Designing a minibinder against a MarR-type helix-turn-helix protein

A phenylalanine sits just past the end of a helix in the target, an HTH marR-type domain-containing protein from Candidatus Thorarchaeota. Its ring belongs to a binding site that mixes nonpolar side chains, acidic groups and exposed loop backbone.

Target sequence: MKVGTLARSAVLVLDRLVSEGPLTPNQLAKKSNLAPRTVAHALSQLRKYRLCKRQANLMDMRMPLYYANLDRLTEFEIDPNQLRFEQRLYFRIV

The starting design is a helical minibinder of 80 residues: DEDEDLLAEVADELDEEVPEKALDMLLVVLRALLKLAKKSKRARRRAKRKLRRYLRRNAKYIPRKRARRAMREFERYVDQ

The two are predicted to dock like this:
């Protein structure tokens, strides 16, 4: 299965989830030094490709926890066409 | 840490031959598989299989010779 374009922020968020997950979006914004809107966008991309999962946060049901989907991390192929058209999305990966 | 030393070594070997974006994602995958490999002997075998499969799927951007070397380095590291 090919994964389309991931923004650099999505790669950074994914890396943080691998290293320190599960995390809330607020924790991701703080730890990755990203704006909350940027984190929300990154998580939306990661969810689209099933690279992360969401679970209930019993401490705050309004702020779900996210974690990396380790089974899916090795199932994608980088899209070569997206690598050539990354002017708007600085770092594109599968 | 020793994990980061392995990742740095792989990055140095591939930096000139692999597009930056493909290398960045490979390093995320490697970090995740190192974490998996530490859980059990079964998880270690699974991590090796997953890395081999990932490298095959992305052979267009990760030269075959370098992928084999990275695979051997990974296996040696996790088997210690």
């Amino acid at each position: 299965m090919k994964v389309g374009t991931l923004a650099r922020s999505a790669v950074l968020v994914l890396d943080r989830l691998v290293s320190e997950g599960p995390l809330t979006p607020n924790q991701l914004a703080k730890k990755s030094n990203l704006a909350p809107r940027t984190v929300a966008h990154a998580l939306s991309q990661l969810r689209k490709y099933r690279l992360c999962k969401r679970q209930a946060n019993l401490m705050d049901m309004r702020m779900p926890l996210y974690y990396a989907n380790l089974d899916r991390l090795t199932e994608f192929e980088i899209d070569p066409n997206q690598l050539r058209f990354e002017q708007r999305l600085y770092f594109r990966i599968v | 840490d020793e994990d980061e030393d392995l990742l740095a070594e792989v990055a140095d070997e591939l930096d000139e031959e692999v597009p930056e974006k493909a290398l960045d994602m490979l390093l995320v995958v490697l970090r995740a598989l190192l974490k998996l490999a530490k859980k059990s002997k079964r998880a270690r075998r699974r991590a090796k299989r997953k890395l081999r499969r990932y490298l095959r799927r992305n052979a267009k951007y990760i030269p075959r010779k370098r992928a084999r070397r990275a695979m051997r380095e990974f296996e040696r590291y996790v088997d210690q």

All structures and binding outcomes here are computed predictions, and none is a measurement.

In the starting model, the binder uses its second and third helices. On helix 2, M25 lies against target L14 and F76, V28 against target L14 and D15, and R31 forms a salt bridge with target D15. On helix 3, R46 and K50 pair with target D71, while Y54, N58 and Y61 follow the target from T74 to P80. Each mutant is made from the best design so far, called the incumbent, and is compared with it. Edits always name binder residues.

1. Q: What does L6F, on helix 1, do to binding?
A: The prediction is essentially unchanged, and the edit is not kept. Neither the leucine nor the larger phenylalanine makes lasting contact with the target, so the added nonpolar surface appears to have nothing to work against.

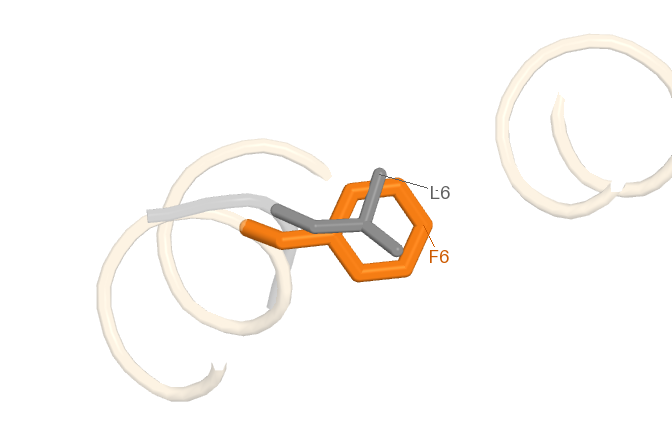
The site of L6F, with no target residue near enough to draw; close-ups show the old side chain in gray, the new one in orange and any target residues in blue. Here and below, any dashes link polar atoms that lie close in one sampled model; the text goes by what most predictions agree on, which may be fewer bonds.

2. Q: How does L33Q/K50F, with one edit on helix 2 and one on helix 3, compare?
A: It is predicted to bind worse and is set aside. In the incumbent, binder L33 and K50 both rest on target T74, and K50 also forms a salt bridge with target D71. The mutant cannot be placed reliably on the target. Making a nonpolar contact polar and removing a charge pair could each hurt, but their effects cannot be separated here.

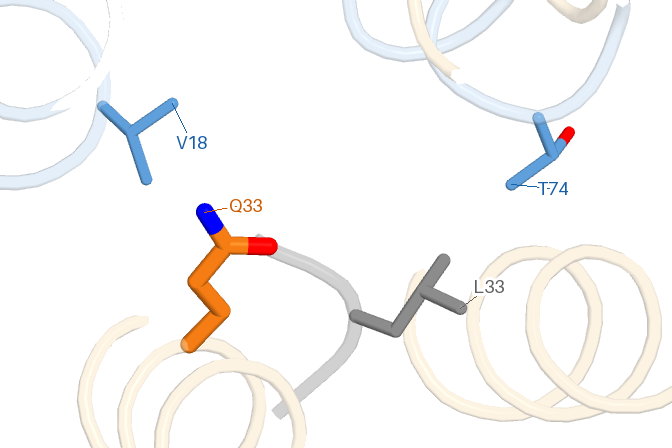
L33Q, shown with target V18 and T74.

3. Q: What happens with R31W/K35V, both on helix 2?
A: This mutant comes out behind in the prediction, so the incumbent stays. Binder R31 pairs with target D15 and leans on target V18, whose backbone takes a hydrogen bond from binder K35. Tryptophan has no positive charge, and the valine side chain cannot donate a hydrogen bond. Either loss may explain why no dependable bound arrangement emerges.

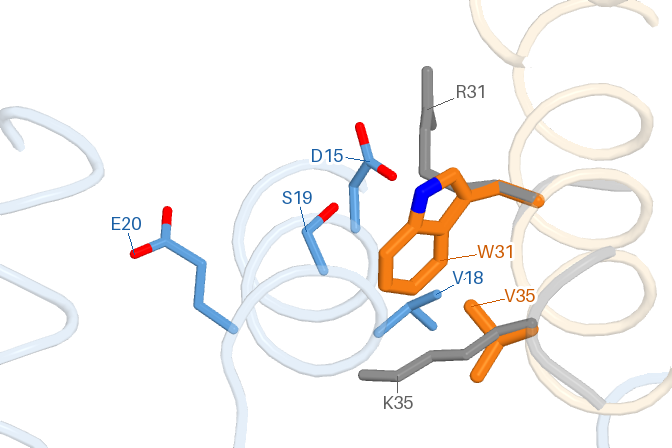
R31W/K35V, shown with target D15, V18, S19 and E20.

4. Q: What is the effect of D24H, early in helix 2?
A: It comes out about level in the prediction and is not carried forward. The aspartate has no stable partner on the target, whereas the histidine settles against target V11. A new contact in a model does not necessarily bring better predicted binding.

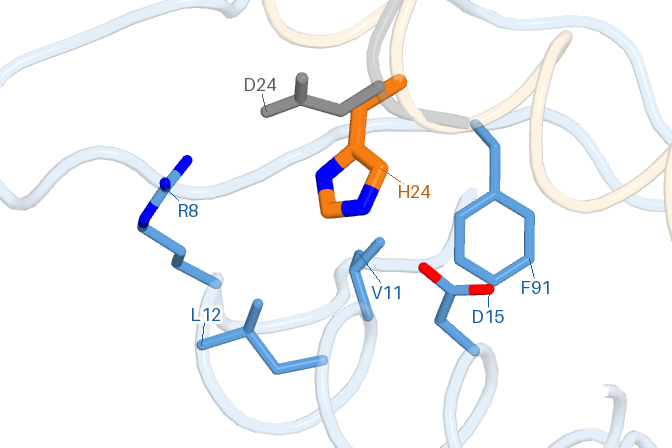
D24H, shown with target R8, V11, L12, D15 and F91.

5. Q: How does V28M, in the middle of helix 2, fare?
A: Expected affinity stays about the same, and valine is retained. Methionine preserves the contacts with target L14 and D15 and also reaches target V18. Elsewhere, binder L36 gains contact with target L70, but binder A32 leaves target V18 and binder K50 loses its salt bridge to target D71. The position seems to accept a longer nonpolar side chain, with gains and losses that may cancel.

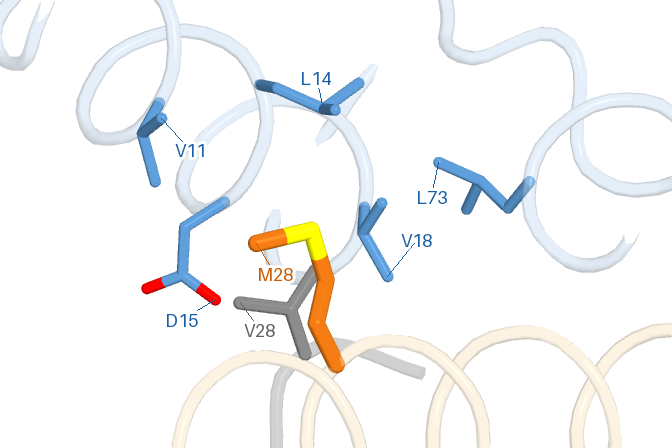
V28M, shown with target V11, L14, D15, V18 and L73.

6. Q: What follows from K50F/N58A, both on helix 3?
A: The pair is expected to reduce affinity and is dropped. Binder N58 hydrogen-bonds to the backbone of target F76 and I78 and lies against I78, while binder K50 pairs with target D71. An asparagine amide is well suited to exposed loop backbone, and alanine has no equivalent group. The mutant's position on the target is uncertain, and either lost polar interaction could be responsible.

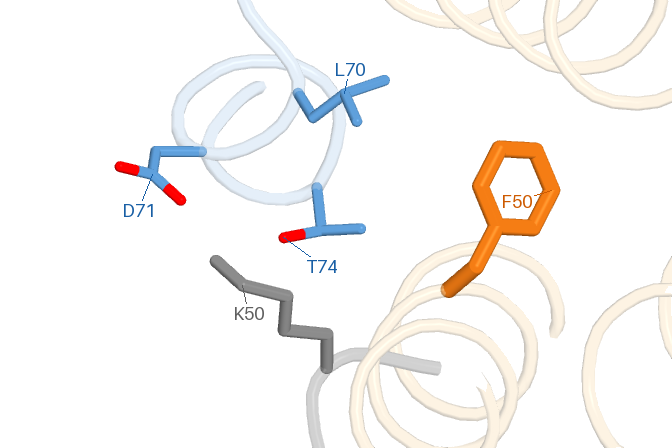
K50F, shown with target L70, D71 and T74.

7. Q: Where does A22L/V29S, on helix 2, stand against the incumbent?
A: It comes out behind in the prediction, and neither edit is kept. Binder A22 only grazes target I78, and binder V29 is in marginal contact with target L73, T74 and F76. Such light contacts do not readily explain why the mutant lacks a convincing bound model. Leucine may crowd the interface, or serine may be too polar for its surroundings.

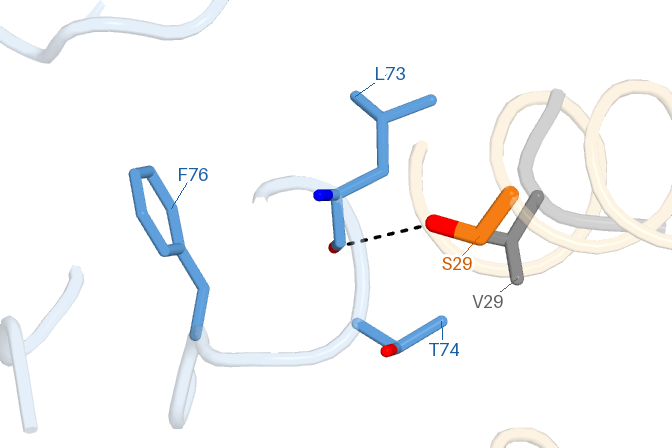
V29S, shown with target L73, T74 and F76.

8. Q: What does R31P do on helix 2?
A: The mutant is predicted to bind worse, so arginine stays. Proline cannot replace the salt bridge to target D15, and it has little of the length that arginine lays against target V18. It also lacks the backbone NH needed for helical hydrogen bonding. No trustworthy complex is obtained, which could reflect lost contacts, a distorted helix or both.

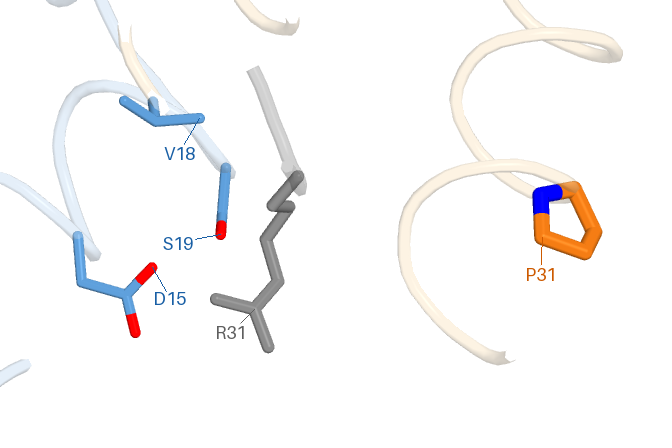
R31P, shown with target D15, V18 and S19.

9. Q: And what about R31H at the same position?
A: Histidine is also expected to reduce affinity and is not adopted. Again the binder finds no well-defined placement. Histidine fits a helix more easily than proline, but it is shorter than arginine and mostly uncharged at neutral pH. Taken together, the tryptophan, proline and histidine mutants suggest that this position needs a long, positive side chain to reach target D15.

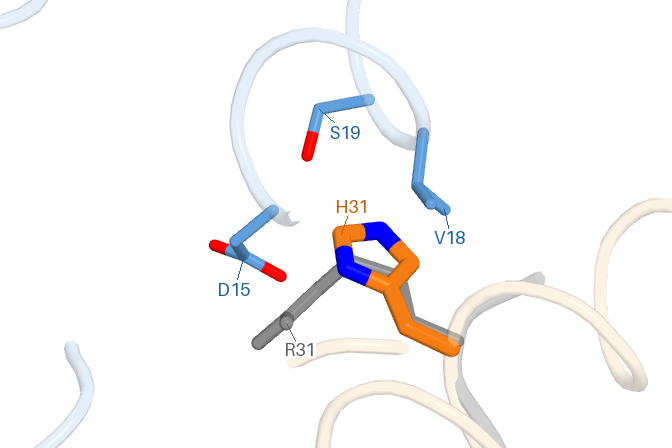
R31H, shown with target D15, V18 and S19.

10. Q: How does E20P/Y61V, at the start of helix 2 and on helix 3, compare?
A: It is predicted to bind far better and becomes the incumbent. Binder V61 keeps the tyrosine's contacts with target I78 and P80 and adds target L83. Position 20 has no lasting target contact as either glutamate or proline. Elsewhere, binder K21 gains a hydrogen bond to the backbone of target L83, and binder R57 and K60 come to rest on target E77 and P80, respectively. The compact valine may let this nonpolar part of the target loop approach more closely, and proline often suits the first turn of a helix. Because the edits arrive together, neither can take the credit alone.

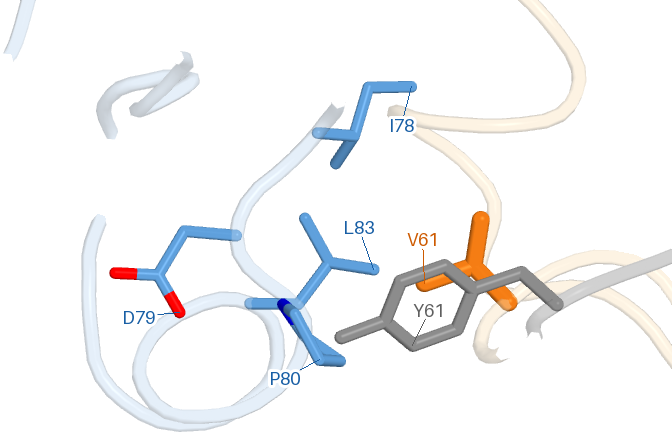
Y61V, shown with target I78, D79, P80 and L83.

11. Q: What is the result of A32M/L33M, two neighbours on helix 2?
A: This mutant comes out far behind in the prediction and is discarded. In the incumbent, binder A32 sits against target V18 and binder L33 against target T74. With both methionines present, no reliable complex is modelled. The positions remain nonpolar, so shape is the likelier problem: methionine may be too large for the alanine's space, or may fit less well than the branched leucine.

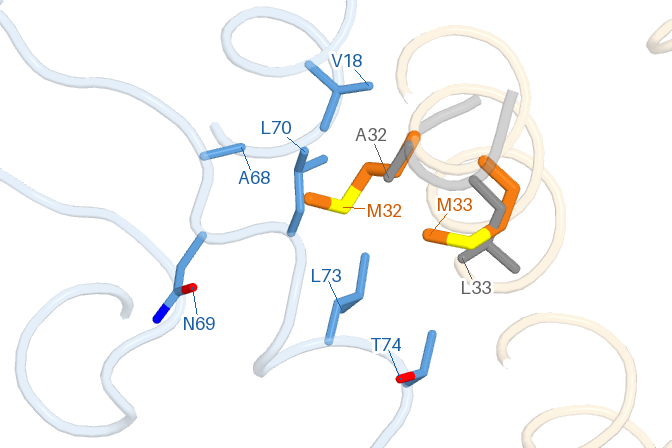
A32M/L33M, shown with target residues including V18, L70, L73 and T74.

12. Q: What does P19W, in the loop before helix 2, do?
A: It is expected to reduce affinity sharply, and proline stays. Binder P19 lies against target L83, but the much larger tryptophan holds no consistent target contact. Binder K21 also loses its hydrogen bonds to the backbone of target L83 and E86, and binder M25 parts from target L89. The rigid proline probably shapes this turn so that nearby residues can meet the target loop.

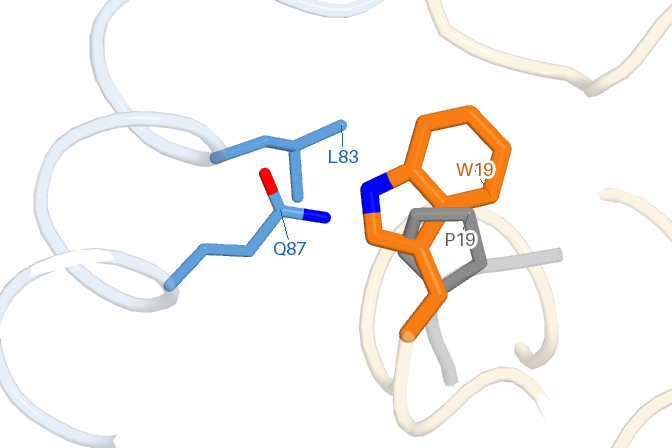
P19W, shown with target L83 and Q87.

13. Q: How does V28K, on helix 2, fare?
A: The mutant is predicted to bind far worse, leaving the incumbent in place. Binder V28 touches target L14 and D15, so a lysine might seem able to pair with the aspartate, yet no clear binding mode emerges. Since methionine was tolerated here in the starting design, length alone is an unlikely cause. Burying a charge against target L14 is a more plausible one.

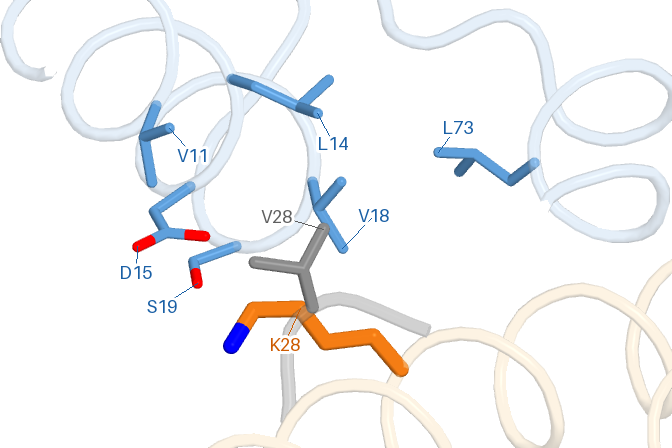
V28K, shown with target residues including V11, L14, D15 and V18.

14. Q: What happens with Y54L, on helix 3?
A: It comes out far ahead in the prediction and joins E20P/Y61V in a new incumbent. Tyrosine contacts target T74 and F76, whereas leucine keeps only T74. The gains lie elsewhere: the binder's own D15 and V18 form backbone hydrogen bonds to target R84, and binder P19 moves from target L83 to Q82. Meanwhile, binder K21 gives up its hydrogen bonds to the backbone of target L83 and E86. The local contacts do not explain the improvement, though the smaller side chain may let the binder and the target loop settle together differently.

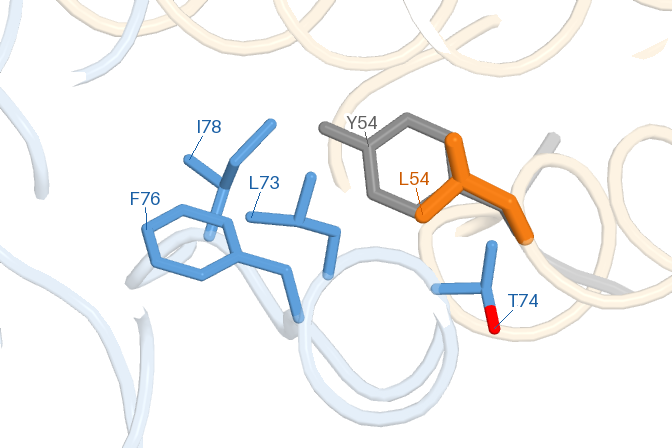
Y54L, shown with target L73, T74, F76 and I78.

15. Q: Where does P20R/K50F, on helices 2 and 3, stand?
A: It is predicted to bind much worse and is not kept. In the incumbent, binder P20 now rests against target R84, while the arginine replacing it finds no stable partner. Binder F50 retains target T74 and adds target I78, but the salt bridge to target D71 is gone. The binder shifts, bringing its M25, V28 and V29 against target R88, V11 and I78, respectively. It loses the backbone hydrogen bonds to target R84 and the contact between its P19 and target Q82. The new packing apparently cannot make up for these losses, which could stem from either edit.

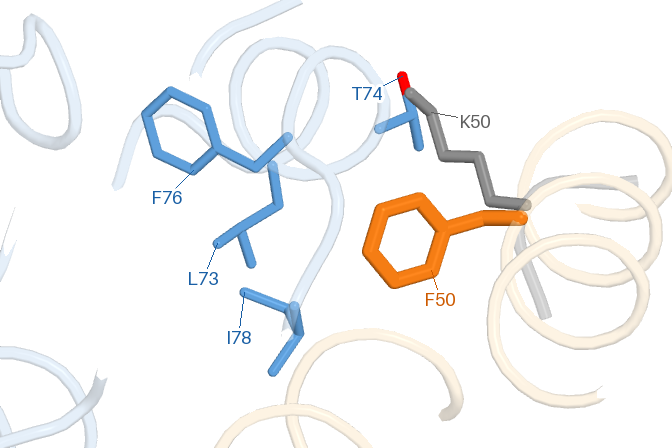
K50F, shown with target L73, T74, F76 and I78.

16. Q: What is the effect of D24R/V28E, one turn apart on helix 2?
A: The pair is expected to reduce affinity greatly, so the incumbent stands. Binder D24 only brushes target V11, while binder V28 nestles against target L14, D15 and V18. The mutant has no dependable placement. Glutamate would put a negative charge on a nonpolar patch beside an aspartate, which fits the earlier sign that position 28 dislikes charge. Still, D24R may also contribute.

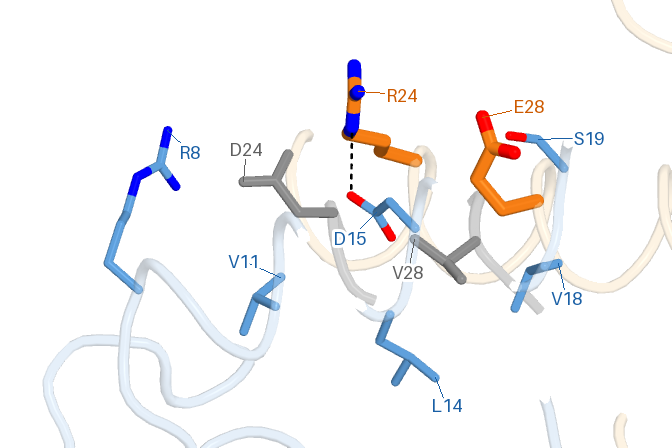
D24R/V28E, shown with target residues including R8, V11, L14, D15 and V18.

The best design overall carries E20P/Y54L/Y61V and is predicted to bind far better than the start, with a confidently modelled interface.

Final sequence: DEDEDLLAEVADELDEEVPPKALDMLLVVLRALLKLAKKSKRARRRAKRKLRRLLRRNAKVIPRKRARRAMREFERYVDQ

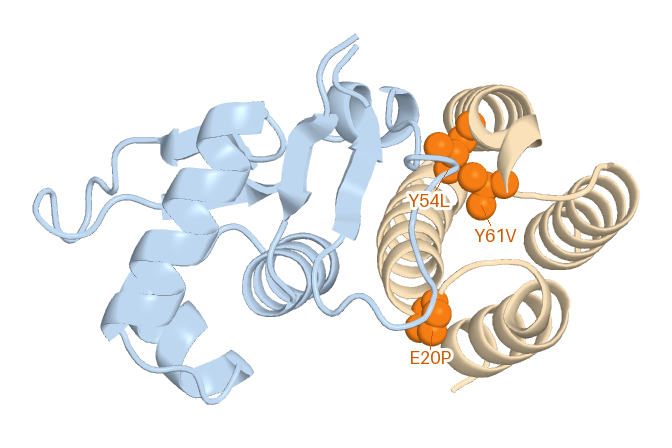
The whole final complex, with the target in pale blue, the binder in pale orange and the side chains of E20P/Y54L/Y61V as orange spheres.

What, then, does this target want from a binder? Against the target helix bearing L14, D15 and V18, the predictions favor a nonpolar side chain at binder position 28, either valine or methionine, and arginine at 31 to pair with the aspartate. Binder M25 covers target L14, F76 and L89 in the model, although no edit tests it. The predictions also favor keeping the binder's small A22 and A32, nonpolar V29 and L33, K50 opposite target D71, and K35 and N58 for hydrogen bonds to target backbone. The evidence for that group comes only from paired edits.

Along the target stretch from T74 to R84, the predictions favor leucine over tyrosine at binder position 54, proline at 19, and the combination of proline at 20 with valine at 61. They argue against a charge at 28, replacing the arginine at 31, a bulky ring at 19, and combinations that remove the salt bridge at 50. Extra contacts alone are a poor guide, since both large predicted gains come from mutants that trade a tyrosine for a smaller aliphatic side chain while leaving the charge pairs at 31 and 50 in place.